Engineer: The site on bS6, a protein of the bacterial small ribosomal subunit, mixes greasy strand residues with charged ones. How does a nanobody cover the former while satisfying the latter?

Target: MKKYEALFIIEPDAASERFDKVKNEITDNIERVQGVVSECEELGQRELCYAIRHHKEGFYYLVKFTIEPNEINKVRDRYELSKDILRFLITSVE

Starting nanobody: EVQLVESGGGLVQPGGSLRLSCAASGRTSSIGVMAWFRQAPGQEREFVAGIHRELGLALYADSVRGRFTNSRDNSKNTLYLQMNSLRAEDTAVYYCAAGPYRGVSGLSRPEEYDYWGQGTLVTVSS

The two are predicted to dock like this:
């Protein structure tokens, strides 16, 4: 098990209209591969440095979790398919 | 191997605006994050704003959120800080910094940055 931090930029309409669903999807994808979410933080809506899929704003959501390192690519693959997540950045934390 | 040059500092009245620039040169492919820090006399350096160089993910200190905006040019080698609604408390030397991305918690730590500019002075005074 290794510690990771993931920063998500969530599409604004998804954040305002179905945020609980998006948060549950994020958590479920980690737990599906036996990961454990230890901390979540809503950093709020922020102006983006440049437009992503025509959005000039996004909702920043920070998740700290532990997972076996060999499962991290499966988690990345699931998030790349989401239409509600504009960007994400997963970094190991030691 | 990476050099950072800041510009755009100056004297401005409260409520005014300034735009700072930081040009990176050299082996910039090693840069994961570019950031602005500031230091007022007698204070430690304070994180202002950071941006993930490739993805453009921007984060701000709470004290400047809503007033300051990071951006970068198409080459991703020049970082801009647009500072609006300036206050006397924003008076400081502003430093550009660059280094690897080590998560959100690492953005505010000066020791996580390998390269620093010389600084540009911003004075907010009537």
């Amino acid at each position: 098990m290794k510690k990771y931090e993931a920063l998500f930029i969530i599409e604004p309409d998804a954040a305002s209209e179905r945020f609980d669903k998006v948060k549950n999807e994020i958590t479920d994808n980690i737990e599906r591969v036996q990961g454990v979410v230890s901390e979540c933080e809503e950093l709020g809506q922020r102006e983006l440095c440049y437009a992503i899929r025509h959005h000039k704003e996004g909702f920043y959501y920070l998740v700290k979790f532990t997972i076996e390192p060999n499962e991290i690519n499966k988690v990345r693959d699931r998030y790349e398919l989401s239409k509600d997540i504009l960007r994400f950045l997963i970094t190991s934390v030691e | 191997e990476v050099q950072l040059v800041e510009s755009g500092g100056g004297l401005v009245q409260p409520g005014g605006s300034l735009r700072l620039s930081c040009a990176a040169s050299g082996r910039t492919s090693s840069i994961g994050v570019m950031a602005w820090f500031r230091q007022a006399p007698g204070q430690e350096r304070e994180f202002v704003a950071g941006i993930h160089r490739e993805l453009g993910l921007a984060l701000y200190a709470d004290s400047v959120r809503g007033r300051f905006t990071n951006s970068r040019d198409n080459s991703k080698n020049t970082l801009y800080l647009q500072m609006n609604s300036l206050r006397a408390e924003d008076t400081a030397v502003y430093y550009c910094a660059a280094g690897p991305y080590r998560g959100v918690s690492g953005l505010s730590r000066p020791e996580e940055y390998d390269y620093w500019g010389q600084g540009t002075l911003v004075t907010v005074s009537s």

Analyst: We can only ask what is predicted, since the structures and binding effects here are computed, with nothing measured. Numbering is sequential along each chain, without an antibody scheme.

Engineer: Mutations are in the binder, each design compared with the current lead. Is arginine in place of Ala58, with asparagine in place of Gly103, an upgrade?

Analyst: No, a predicted downgrade. Ala58 in CDR2 grazes target Tyr60, and Gly103 in CDR3 grazes target Glu5 and Thr91. With both enlarged, no reliable pose emerges, so neither can be singled out.

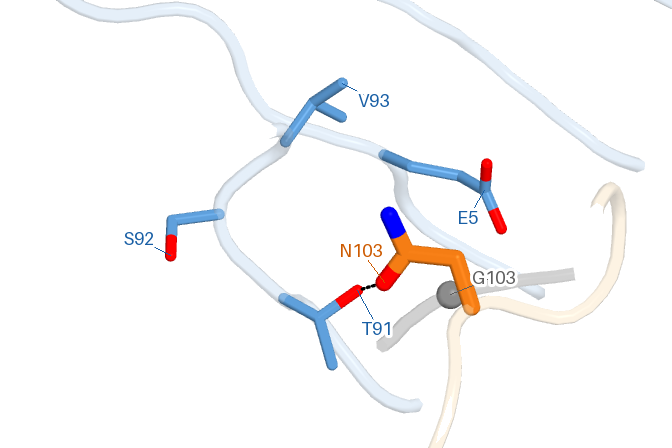
Asparagine in place of Gly103, with the old residue gray, the new orange, and target Glu5, Thr91, Ser92 and Val93 blue. The close-ups each come from a single predicted structure, whose polar contacts are dashed; some don't hold up in repeat predictions, and the text doesn't count them.

Engineer: Classify the effect on binding of arginine in place of Ala58, aspartate in place of Ser105 and lysine in place of Glu111.

Analyst: Decreased, as modelled, with no dependable pose. In CDR3, Glu111 has no steady contact, while Ser105 brushes target Glu5, which might repel an aspartate.

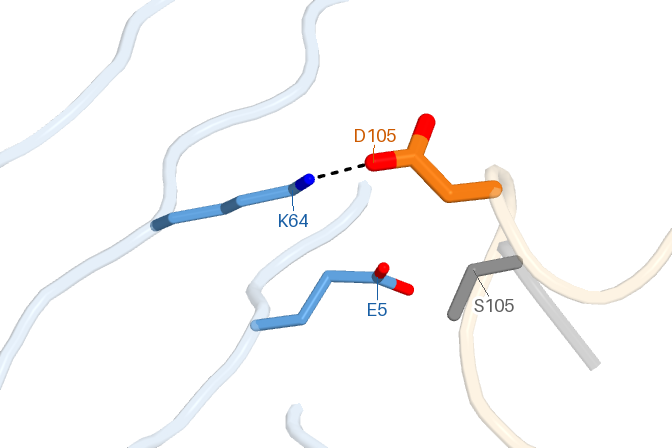
Aspartate in place of Ser105, with target Glu5 and Lys64.

Engineer: In which direction do valine in place of Leu55 and tyrosine in place of Leu59 push binding?

Analyst: Nowhere; it is predicted to stay about put. Valine keeps the backbone hydrogen bond to target Tyr50 but rests on Arg87 instead of Leu89. Tyrosine keeps target Tyr60 and trades Arg46 for Leu7. These CDR2 exchanges may balance, and the starting design remains the current lead.

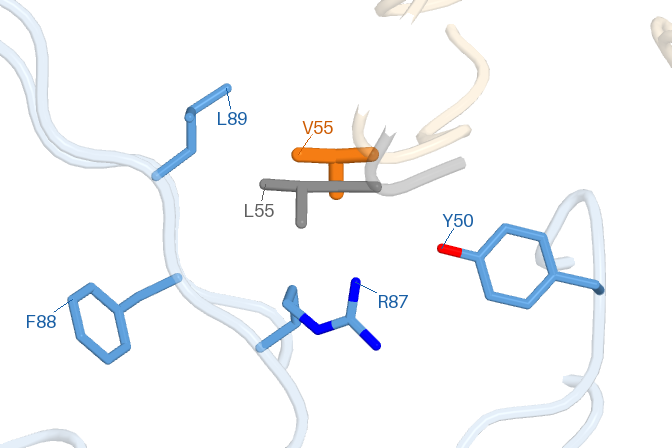
Valine in place of Leu55, with target Tyr50, Arg87, Phe88 and Leu89.

Engineer: With histidine in place of Leu55 and leucine in place of Tyr101, would binding suffer?

Analyst: Yes, it is expected to. Both original residues lie against target Leu89, and Tyr101 in CDR3 also covers Thr91. The placement becomes uncertain, perhaps because histidine is more polar and leucine lacks tyrosine's broad ring.

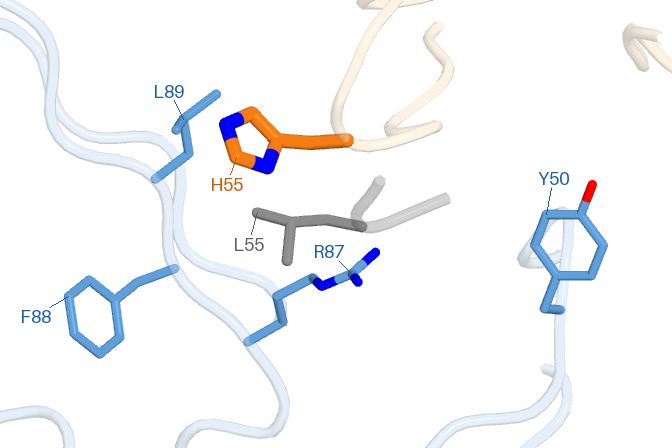
Histidine in place of Leu55, with target Tyr50, Arg87, Phe88 and Leu89.

Engineer: Is binding impaired by glutamate in place of Leu59 and serine in place of Tyr101?

Analyst: Yes, predicted to be impaired, with no settled pose. Leu59 packs against target Arg46 and Tyr60. Glutamate could in principle pair with that arginine, but both mutations remove nonpolar surface, which may matter more.

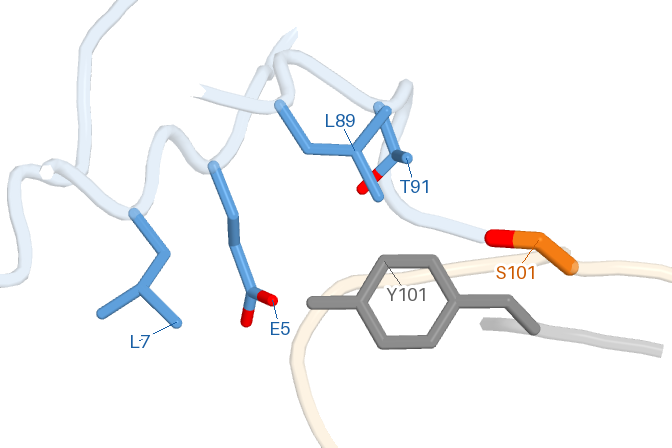
Serine in place of Tyr101, with target Glu5, Leu7, Leu89 and Thr91.

Engineer: Is phenylalanine in place of both Leu57 and Leu59, with asparagine in place of Tyr101, an upgrade?

Analyst: No, a computed downgrade, lacking a credible pose. Leu57 sits on target Ile9 and Leu89, where a rigid ring might crowd. Position 59 has already accepted a ring, so suspicion falls more on 57 or 101.

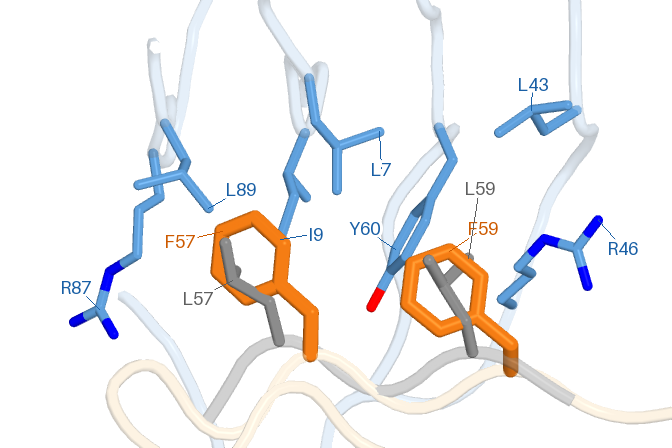
Phenylalanine in place of Leu57 and Leu59, with target Leu7, Ile9, Tyr60 and Leu89.

Engineer: Classify the effect of tyrosine in place of Ile51, valine in place of Gly56 and isoleucine in place of Tyr101.

Analyst: Decreased, in the prediction. Ile51 and Gly56 in CDR2 skim target Cys49, and Gly56 also Tyr50. No convincing pose survives. Added bulk there could be responsible, as could losing the ring at 101.

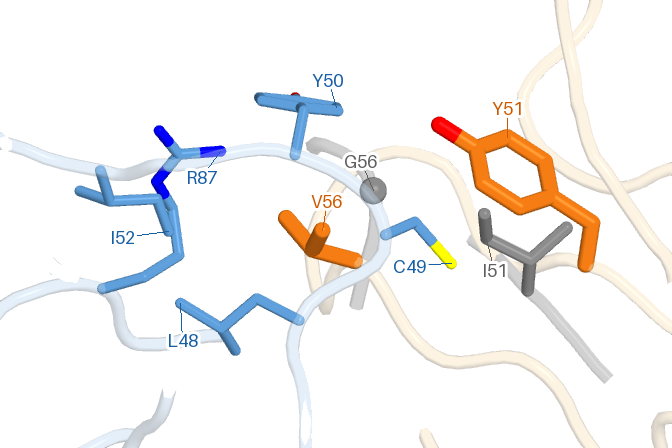
Valine in place of Gly56 and tyrosine in place of Ile51, with target Leu48, Cys49 and Tyr50.

Engineer: Which way do arginine in place of Gly56 and glutamine in place of Gly103 push binding?

Analyst: Downward, as computed. Two glycines that only brush the target gain long side chains, and the pose becomes doubtful. Glycine permits backbone turns that other residues resist, so loop shape may suffer.

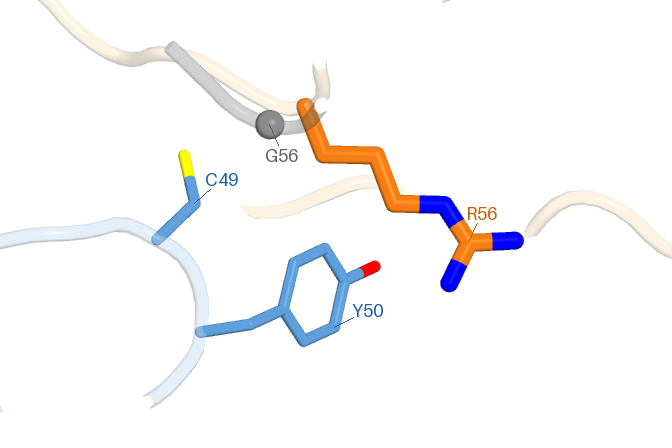
Arginine in place of Gly56, with target Cys49 and Tyr50.

Engineer: With alanine in place of Leu59, would binding suffer?

Analyst: Yes, predicted binding suffers, and no firm pose remains. This lone mutation suggests that the starting arrangement needs a sizeable side chain against target Arg46 and Tyr60; a methyl group probably falls short.

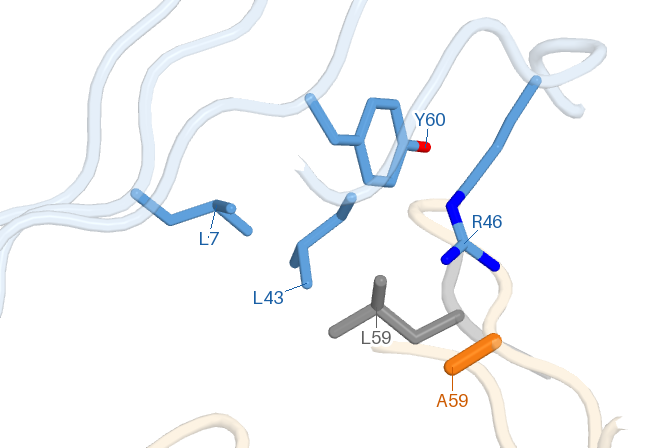
Alanine in place of Leu59, with target Leu7, Leu43, Arg46 and Tyr60.

Engineer: Is binding impaired by arginine in place of Gly56 and asparagine in place of Ser105?

Analyst: Yes, impaired in the model. Light contacts with target Cys49, Tyr50 and Glu5 give way to an unresolved placement. Replacing Gly56 is a recurring suspect, though never isolated.

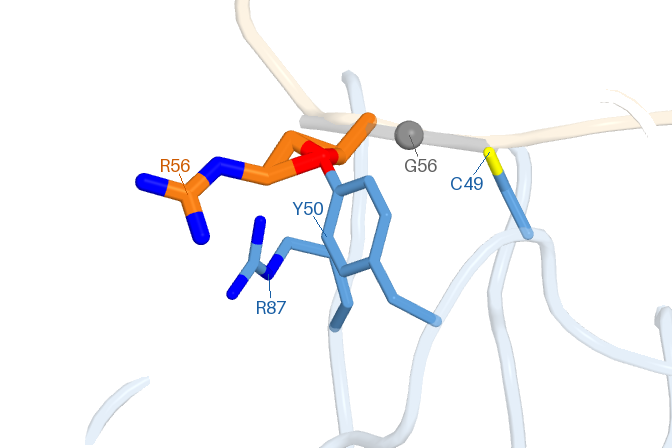
Arginine in place of Gly56, with target Cys49, Tyr50 and Arg87.

Engineer: Is glutamine in place of His52, with arginine in place of Ala58, an upgrade?

Analyst: Yes, a large predicted upgrade, and it becomes the current lead. The pose shifts. His52 in CDR2 lay against target Leu89, whereas glutamine only grazes Leu7 and Leu89, and Arg58 makes a backbone hydrogen bond to target Arg46. Binder Glu54 gains a salt bridge with target Arg87 and packing on Leu89, while binder Leu55 reaches Leu7.

In exchange, the binder gives up Leu55's bond to Tyr50, Leu57's contact with Ile9 and Leu59's with Tyr60. Arg58 fared poorly with other partners, so the benefit may come from glutamine or from the pairing.

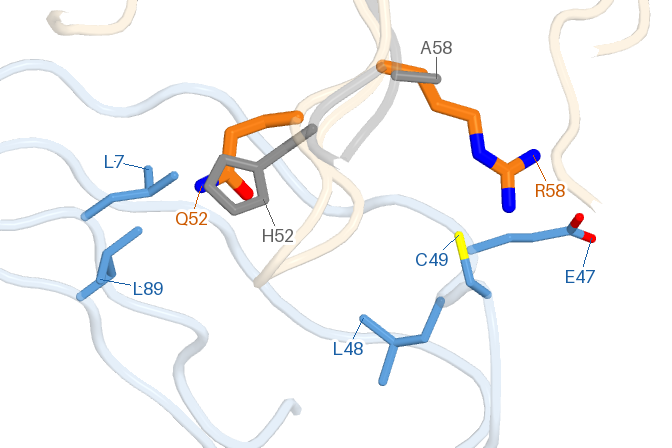
Arginine in place of Ala58 and glutamine in place of His52, the old binder laid onto the new pose, with target Leu7, Glu47, Leu48, Cys49 and Leu89.

Engineer: Classify the effect of tryptophan in place of both Glu54 and Arg58.

Analyst: Sharply decreased, by prediction, with no trustworthy pose. Tryptophan cannot form the salt bridge to target Arg87, and its bulk at 58 may disturb the backbone bond to Arg46.

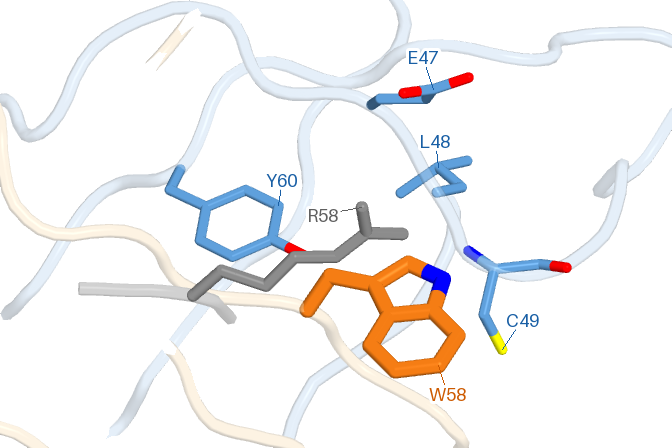
Tryptophan in place of Arg58, with target Glu47, Leu48, Cys49 and Tyr60.

Engineer: Where do aspartate in place of Glu54, arginine in place of Gly56 and isoleucine in place of Val104 push binding?

Analyst: Steeply downward, as modelled, leaving the pose undetermined. Aspartate may be too short for target Arg87, and Gly56 is lost again. Val104 in CDR3 bonds through backbone to target Glu5 and nestles against Leu7 and Leu62, where another carbon might not fit.

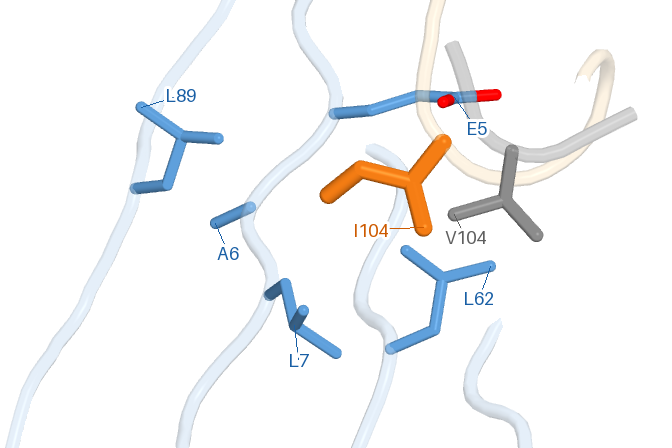
Isoleucine in place of Val104, with target Glu5, Ala6, Leu7, Leu62 and Leu89.

Engineer: With isoleucine in place of Leu107, would binding suffer?

Analyst: No, it is expected to improve, making this the current lead. Neither residue at this CDR3 position steadily touches the target, so contacts don't explain the gain.

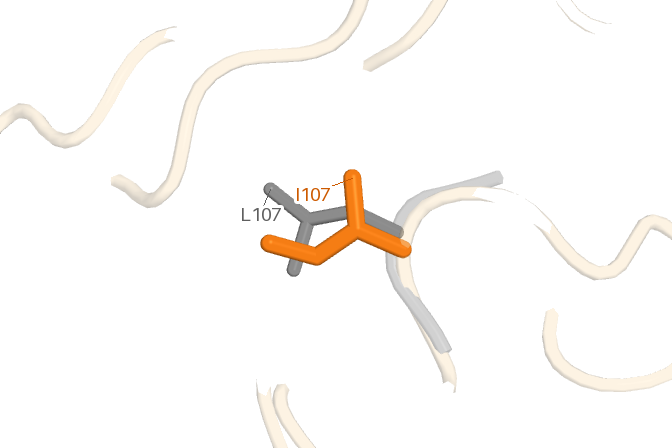
Isoleucine in place of Leu107, with no target residue close enough to draw.

Engineer: Is binding impaired by alanine in place of Val33, isoleucine in place of Leu59 and asparagine in place of Gly103?

Analyst: Not at all; it's predicted to be enhanced, and all three join the current lead. Position 33 in CDR1 still has no steady contact, 59 still grazes target Arg46, and 103 adds a light touch on Thr91 to those on Glu5 and Val93.

Elsewhere, binder Arg58 gains a hydrogen bond to target Glu47's backbone, and framework Arg72 and Lys76 settle onto target Cys49 and Tyr50, although Glu54 leaves Leu89. These gains may explain the result, but no single mutation earns the credit.

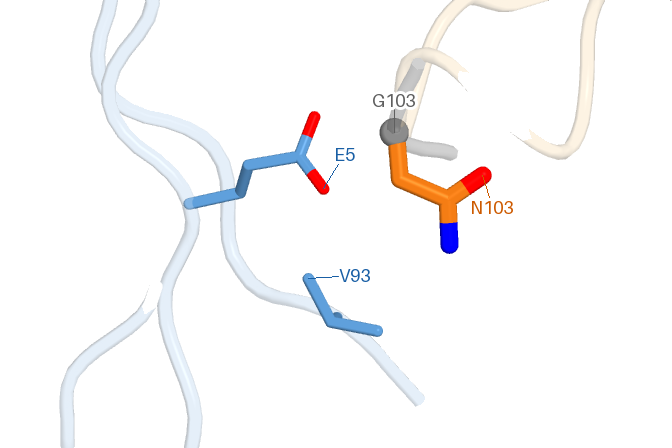
Asparagine in place of Gly103, with target Glu5 and Val93.

Engineer: Is isoleucine in place of Leu55 an upgrade?

Analyst: No, a large predicted downgrade. Leu55 now packs against target Leu7, Ile9, Phe88 and Leu89, with a backbone bond to Tyr60. Isoleucine keeps most of that but trades Phe88 for Arg87, and binder Lys76 loses Tyr50. Branching nearer the backbone may fit this pose poorly, although valine was tolerated in the earlier one.

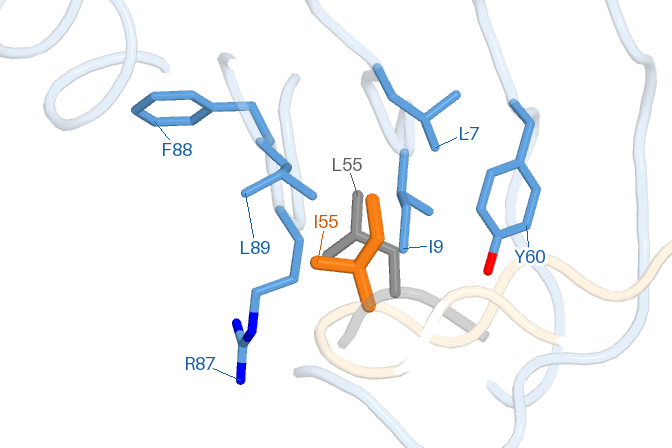
Isoleucine in place of Leu55, with target Leu7, Ile9, Tyr60, Arg87, Phe88 and Leu89.

Engineer: Which design is best overall, and what does this target want?

Analyst: The current lead, carrying Ala33, Gln52, Arg58, Ile59, Asn103 and Ile107, has a confidently modelled interface and is predicted to bind far better than the start.

Final nanobody: EVQLVESGGGLVQPGGSLRLSCAASGRTSSIGAMAWFRQAPGQEREFVAGIQRELGLRIYADSVRGRFTNSRDNSKNTLYLQMNSLRAEDTAVYYCAAGPYRNVSGISRPEEYDYWGQGTLVTVSS

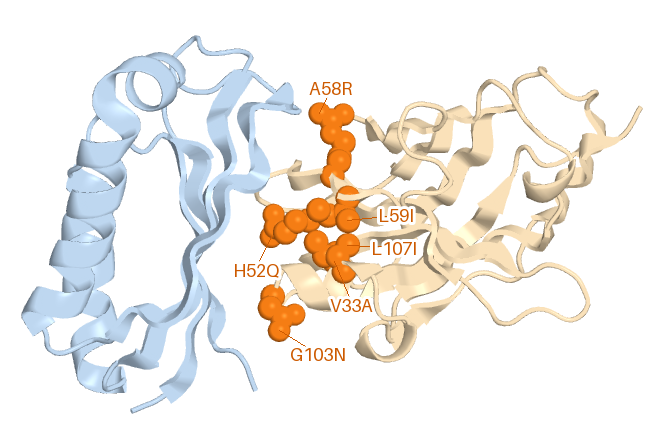
The final complex, target pale blue and binder pale orange, with side chains that differ from the start as orange spheres.

Analyst: The predictions favor nonpolar side chains over the target's strands: binder Leu55 on the patch from Leu7 to Leu89, Leu57 on Leu7, Leu43 and Tyr60, and Val104 on Leu7 and Leu62. Binder Tyr101 covers Leu89 and Thr91 while hydrogen bonding to Glu5.

Around that core they favor glutamate at 54 for target Arg87, and arginine at 58, alongside Gln52, for Arg46, Glu47 and Cys49. Binder Arg102 and Val104 add backbone bonds to target Thr91 and Glu5, while framework Arg72 and Lys76 cover Cys49 and Tyr50.

They argue against isoleucine at 55 in the final pose and alanine at 59 in the starting one. Replacing Glu54, Gly56 or Tyr101 also looks risky, though those mutations never appear alone. Context matters, since Arg58 and Asn103 fare poorly together at the start, yet both belong to the best predicted design.